# Editing a minibinder against a DUF3786 protein

The target is a DUF3786 domain-containing protein from Desulfobacterales.

Target sequence: MSNPGSIFEKTYIDYLAQVNRLDIGARASRLGIETAGEKGVRVPLLGQAFHVSGKAVQDAGGRRPGFDLCVVLCKYLLLCPDSPPEGEEWVTYRGLKDAGPLTVFFKNEVEQAIAACFAGRLPALRNACAALGGQVRDPDGAYDLVAWFAALPRVPLLLQFNDKDEEFAAECRLLFEERAEAYLDAECLAMLGRHLRKRLRQKGRQDNGAN

Starting binder: MSEEEKKERKKSREILLELLDKFVKLIESGDKEKQEEGIKILFQLATMAKELGLPFDITIFLTIITTNGDPSRIKNFSMIIKEMIEDFFKELEE

Computed backbone of the complex, before any changes:
């Protein structure tokens, strides 16, 4: 349970207050989400549904999700561009405008972590991606696996994975559309990528322990 | 797991989160003297995290601080660190 005087609880309450002041109905279509009740929205995120209003951020069980998800969900509603941004090209995290300070973090905590988790376990990665609603495609020569995720309706992620071999370790890239920064700041995009890594790891462990 | 081990893990988690909270509050003040105090708290946090086995990298905070970066970026990244701490202790419960 969070400390009421902590910066984290104060930040959560402040984000809820900001969301409460929004005209959510006006933003819903621009964000690709649906209103839910009088002043809330239902936001799909990596195959899970969250309810967000000025009163709370809640998962399907009515519980507050992890703080990173609370921030991402609120910022998605708050940043909301006035018109559809351009820039549908896939870029690495480093290729994003404001990513500089976080590029090493993202490589280590998201991309390399996924690669290490699934090295030598390509079928497990494929199954984990599918379990999260990812659109997995067959190899086309460039990568052993490519998976597309509607991580948030306007912020898709593209996962590219090459498995280890005799010379090279497994490698993973997680790409964003160039325009992703119109919807979430660089820190939130890192949180979203880290969340995908957590979910893939969880699904990969469940696949191993299915016996 | 013993009740003593559960109590120690809960205490460690609380201490790490308190140090992170103090760090963010000190840096957010904008005062140079408070920023210097905040850096000392960051090193305490990093030392304890290393002893516990958390993958904590203070260089990102130092980079943001030394480039006169927006305090909101420090705050945002601290939210990632908070969740890393939470995840670490949740995994120990498995």

All structures here are modelled, so every effect on binding is a prediction rather than a measurement.

## Trial 1: E83Y and E94R

Binder Glu83 hydrogen-bonds to the backbone of target Phe67, despite lying near the like-charged Asp68, while Glu94 pairs with target Arg205. What happens with tyrosine and arginine in their places?

Binding is predicted to be far worse than for the parent, the best design so far. No reliable complex emerges. Tyrosine may fit poorly, and Arg94 may repel its former partner.

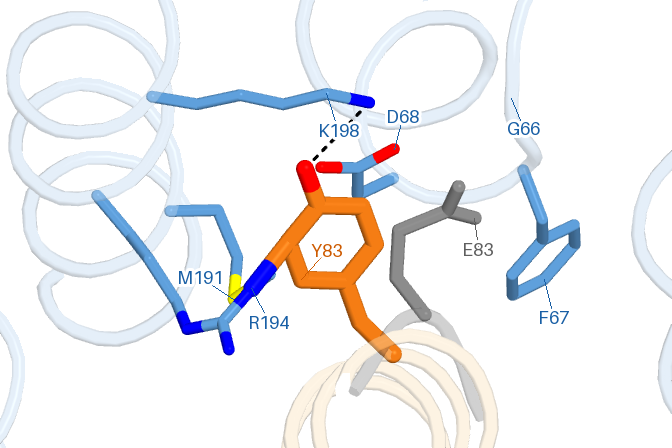
E83Y near target Phe67 and Asp68, with the old side chain gray, the new one orange and target residues blue. Throughout, dashed lines are the polar contacts of just the one model drawn; the text follows the consensus of the predictions, so the two can differ.

## Trial 2: R73L and N76D

In the binder's fourth helix, Arg73 bonds to target Glu187 and the Asp98 backbone, and Asn76 hydrogen-bonds to target Asp185. How do leucine and aspartate compare?

They are predicted to impair binding severely, leaving the placement uncertain. Removing a positive charge and adding a negative one probably clashes with this acidic patch.

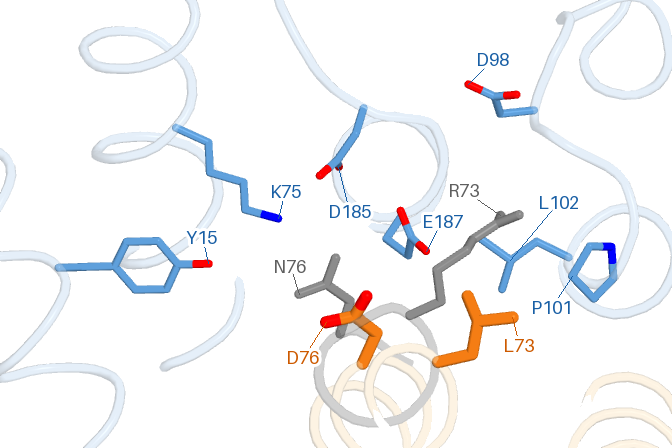
R73L and N76D near target Asp98, Asp185 and Glu187.

## Trial 3: D21H and E91L

Binder Asp21 hydrogen-bonds to the backbone of target Ile7, and Glu91 forms a salt bridge with target Arg201. What does replacing both acids do?

The modelled interface deteriorates sharply. His21 keeps the backbone bond, but Leu91 only grazes Arg201, and binder Lys25 loses its bond to target Gly5. These modest changes do not fully explain so large a drop.

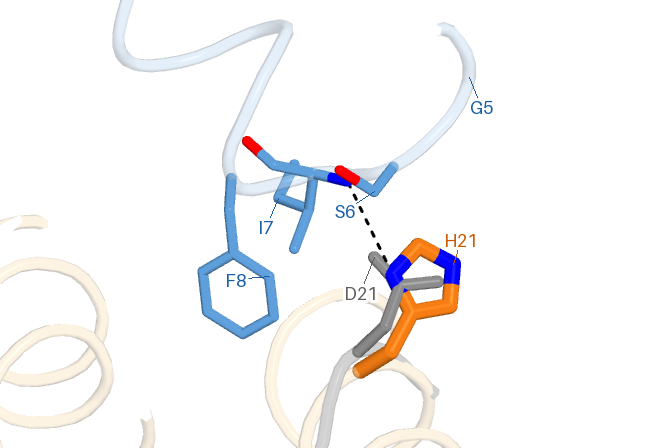
D21H beside target Ser6 and Ile7.

## Trial 4: M79V and K82H

In the fourth helix, Met79 rests against target Phe67 and Met191, and Lys82 against target Phe8 and Phe67. How do valine and histidine fare there?

The pair is predicted to improve binding, and this design becomes the parent. Val79 keeps the old contacts and adds target Asp68 and Val71, while His82 retains both phenylalanines. A compact side chain and a ring may suit this greasy surface, though their contributions cannot be separated.

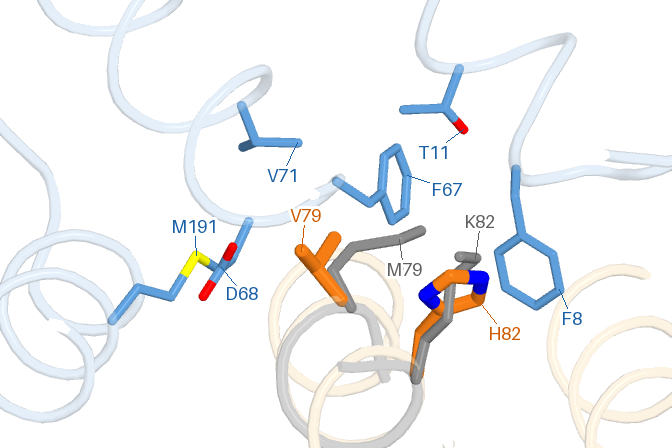
M79V and K82H among target Phe8, Phe67, Val71 and Met191.

## Trial 5: S12E and E91D

Binder Ser12 makes no lasting target contact, whereas Glu91 reaches target Arg201. What comes of adding one acid and shortening another?

Predicted binding is essentially unchanged, so the parent stays. Glu12 remains off the interface, and Asp91 hardly reaches Arg201, suggesting that this salt bridge is dispensable.

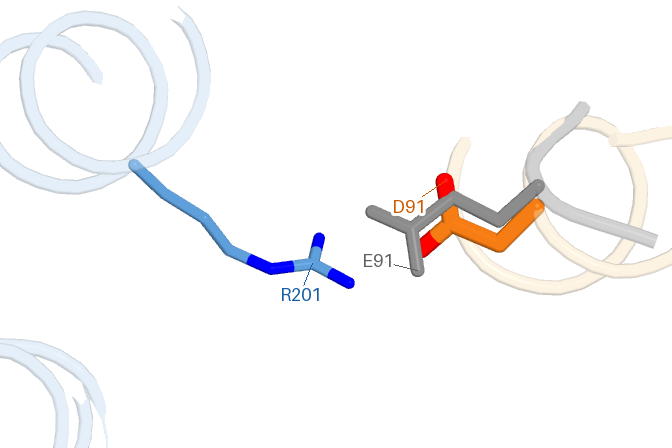
E91D beside target Arg201.

## Trial 6: M48K and T59S

Neither Met48, in the binder's second helix, nor Thr59, in its third, steadily touches the target. Do lysine and serine make a difference?

The modelled interface is about as good as before, and the parent is retained. Neither new residue engages the target, which probably explains the tolerance.

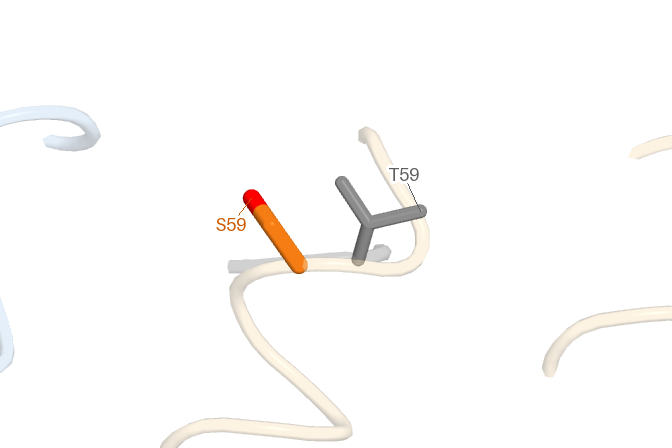
T59S, with no target residue close enough to draw.

## Trial 7: K25E and H82S

Binder Lys25 bonds to the backbone of target Gly5 and leans on Ile7, while His82 touches target Phe8 and Phe67. What follows a charge reversal and the removal of a ring?

The edits are expected to reduce affinity and are dropped. Glu25 has no steady partner, and Ser82 keeps Phe8 but loses Phe67. Either loss could be responsible.

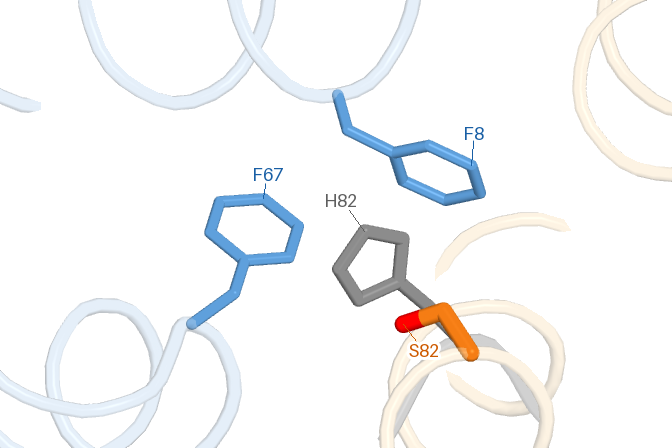
H82S beside target Phe8 and Phe67.

## Trial 8: D57A and D87Y

Binder Asp57 brushes target Glu109, and Asp87 forms salt bridges with target Arg194 and Lys198. How does the binder do with alanine and tyrosine instead?

It is predicted to bind far worse, with no dependable placement. The likelier cause is the bulky, neutral Tyr87 facing a basic patch, though Ala57 may contribute.

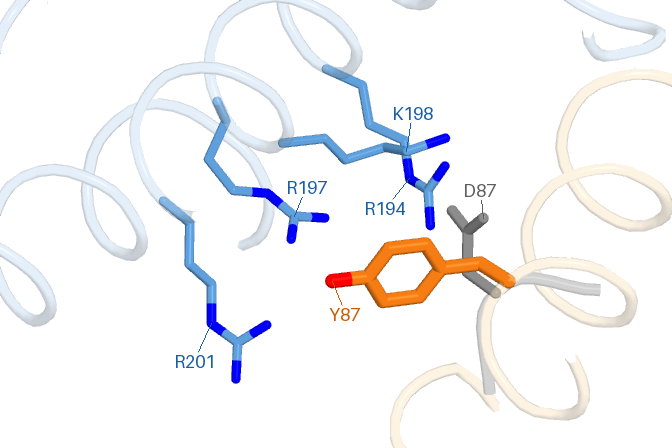
D87Y near target Arg194 and Lys198, with the variant laid onto the earlier design's pose.

## Trial 9: L20N and N68W

Leu20, in the binder's first helix, sits against target Phe8, while the binder's loop residue Asn68 has no stable partner. What do asparagine and tryptophan bring?

They are predicted to diminish binding greatly. Asn20 scarcely meets Phe8, although binder Ser78 and Val79 now touch it, and Trp68 gains no contact. A polar residue probably covers that ring poorly, and tryptophan might also disturb the loop.

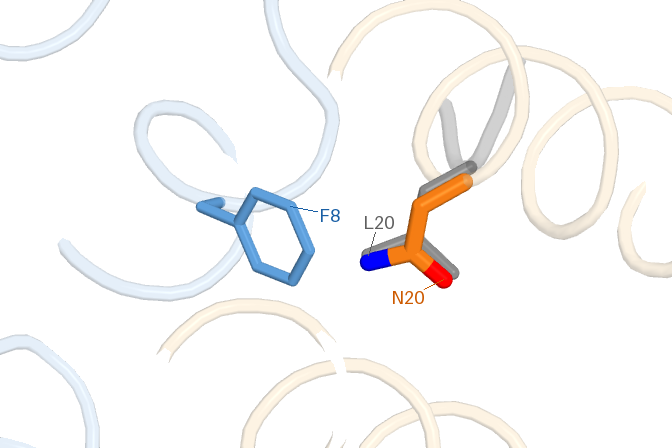
L20N beside target Phe8.

## Trial 10: I60V and E83Y

Binder Ile60 contacts target Phe105, and Glu83 lies along target Gly66 to Asp68, bonding to the Phe67 backbone. What is the effect of valine at the first site and tyrosine at the second?

The modelled interface deteriorates drastically, with no trustworthy arrangement. Both designs containing Tyr83 fare this way, which suggests that the backbone bond matters or the ring is too large, but neither isolates the edit.

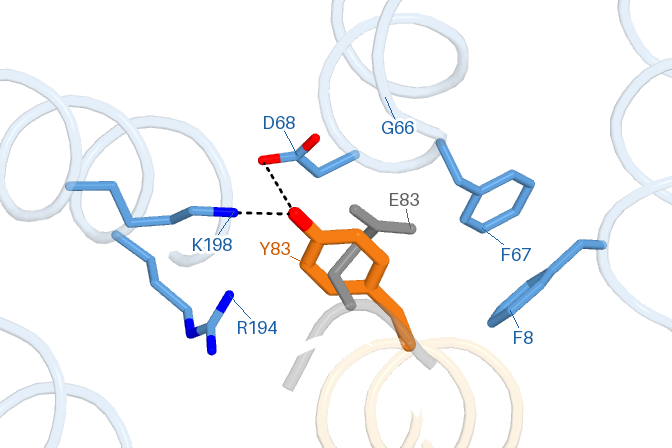
E83Y near target Gly66, Phe67 and Asp68.

## Trial 11: L20F and D87S

Binder Leu20 meets target Phe8, and Asp87 pairs with target Arg194 and Lys198. What if the first grows and the second shrinks?

Affinity is expected to fall steeply, and the binder's position becomes uncertain. Phenylalanine may crowd Phe8, while serine cannot form salt bridges.

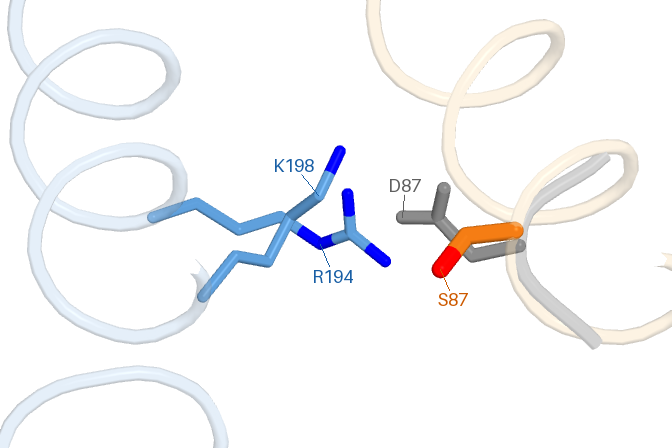
D87S near target Arg194 and Lys198, with the variant laid onto the earlier design's pose.

## Trial 12: V24M and D87S

Binder Val24 rests on target Ile7. What results when methionine here accompanies serine in place of Asp87, the partner of target Arg194 and Lys198?

This variant is predicted to bind worse, and the parent stands. Met24 still touches Ile7, but Ser87 makes only glancing contact with the basic pair, pointing to the lost salt bridges. The milder decline hints that Phe20 added to the damage in trial 11.

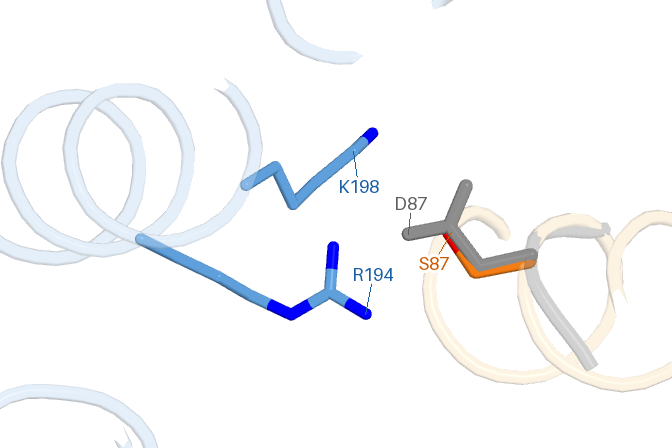
D87S beside target Arg194 and Lys198.

## Trial 13: K25Q and V79M

Binder Lys25 engages target Gly5 and Ile7, and Val79 touches target Phe67, Asp68, Val71 and Met191. Where do glutamine and a restored methionine lead?

Predicted binding holds roughly level, and the parent remains. Gln25 only skims its neighbors, while Met79 trades Asp68 and Met191 for target Phe8 and Thr11. Position 79 seems to accept either hydrophobic residue, and the Lys25 contacts appear nonessential, unless the edits offset each other.

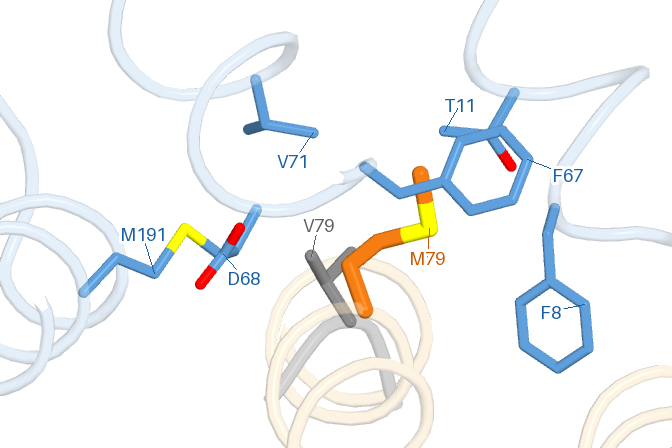
V79M among target Phe8, Thr11, Phe67, Val71 and Met191.

## Trial 14: V24E and I80V

Binder Val24 covers target Ile7, and Ile80 lies against target Phe105 and Met191. How are glutamate and a smaller valine received?

They are predicted to impair binding heavily, and no convincing complex forms. A charge against Ile7, looser packing at position 80, or both could account for this.

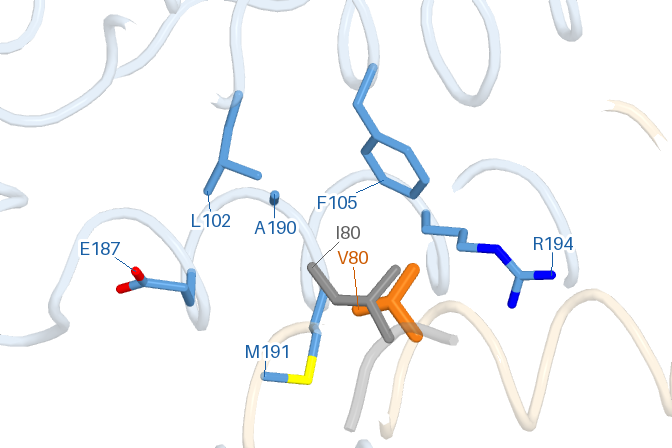
I80V near target Phe105 and Met191.

## Trial 15: F56N and K75R

Binder Phe56 lightly touches target Glu109, and binder Lys75 rests against target Thr11. What changes with asparagine and arginine?

The pair is expected to enhance affinity and is kept. Arg75 touches target Ile7, hydrogen-bonds to Thr11 and forms a salt bridge with Asp14, plausibly through its longer reach. Asn56 has no steady contact, but nearby binder Asp57 and Phe61 now meet target Phe105 and Leu102, respectively, so either edit may help.

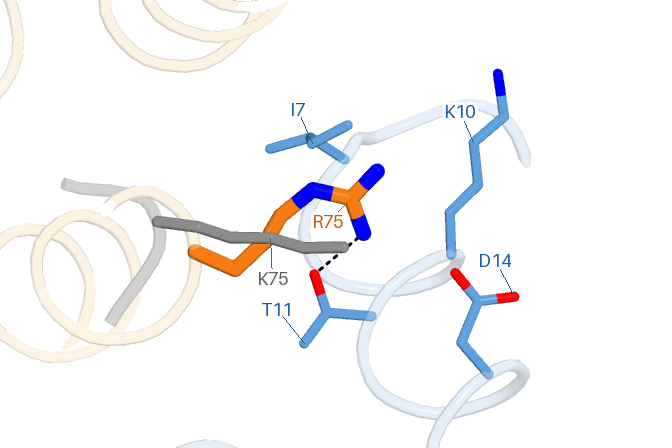
K75R near target Ile7, Thr11 and Asp14.

## What the target wants

The best design overall carries F56N, K75R, M79V and K82H, and is predicted to bind better than the start.

Final binder: MSEEEKKERKKSREILLELLDKFVKLIESGDKEKQEEGIKILFQLATMAKELGLPNDITIFLTIITTNGDPSRIRNFSVIIHEMIEDFFKELEE

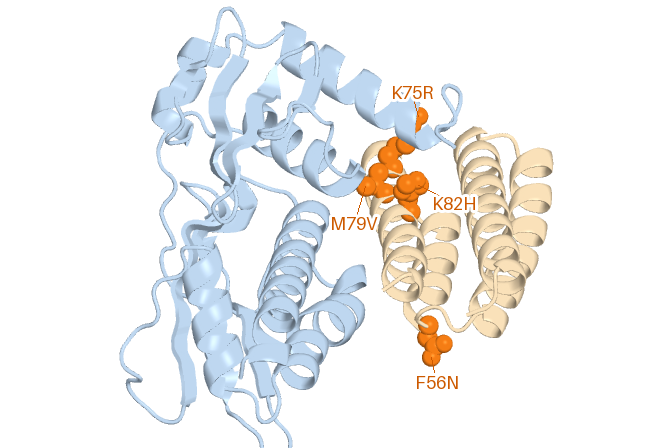
The final complex, with the target pale blue, the binder pale orange and side chains that differ from the start as orange spheres.

Since edits came in pairs, the preferences of single positions are inferences. The predictions favor hydrophobic cover for the target's nonpolar surfaces: binder Leu20 on Phe8, Val24 on Ile7, Ile80 on Phe105 and Met191, and valine or methionine at 79 on Phe67 and Val71. Binder His82 suits the space by target Phe8 and Phe67.

They also favor matched polar partners: binder Arg73 and Asn76 at the acidic patch around target Asp185 and Glu187, Arg75 at Thr11 and Asp14, Glu83 at the Phe67 backbone, and Asp87 at Arg194 and Lys198.

Binder positions 12, 48 and 59 tolerate the changes tried, and position 91 accepts either acid. The models argue against polar residues at 20 or 24, extra bulk at 20 or 83, negative charge facing the acidic patch, and loss of the acid at 87.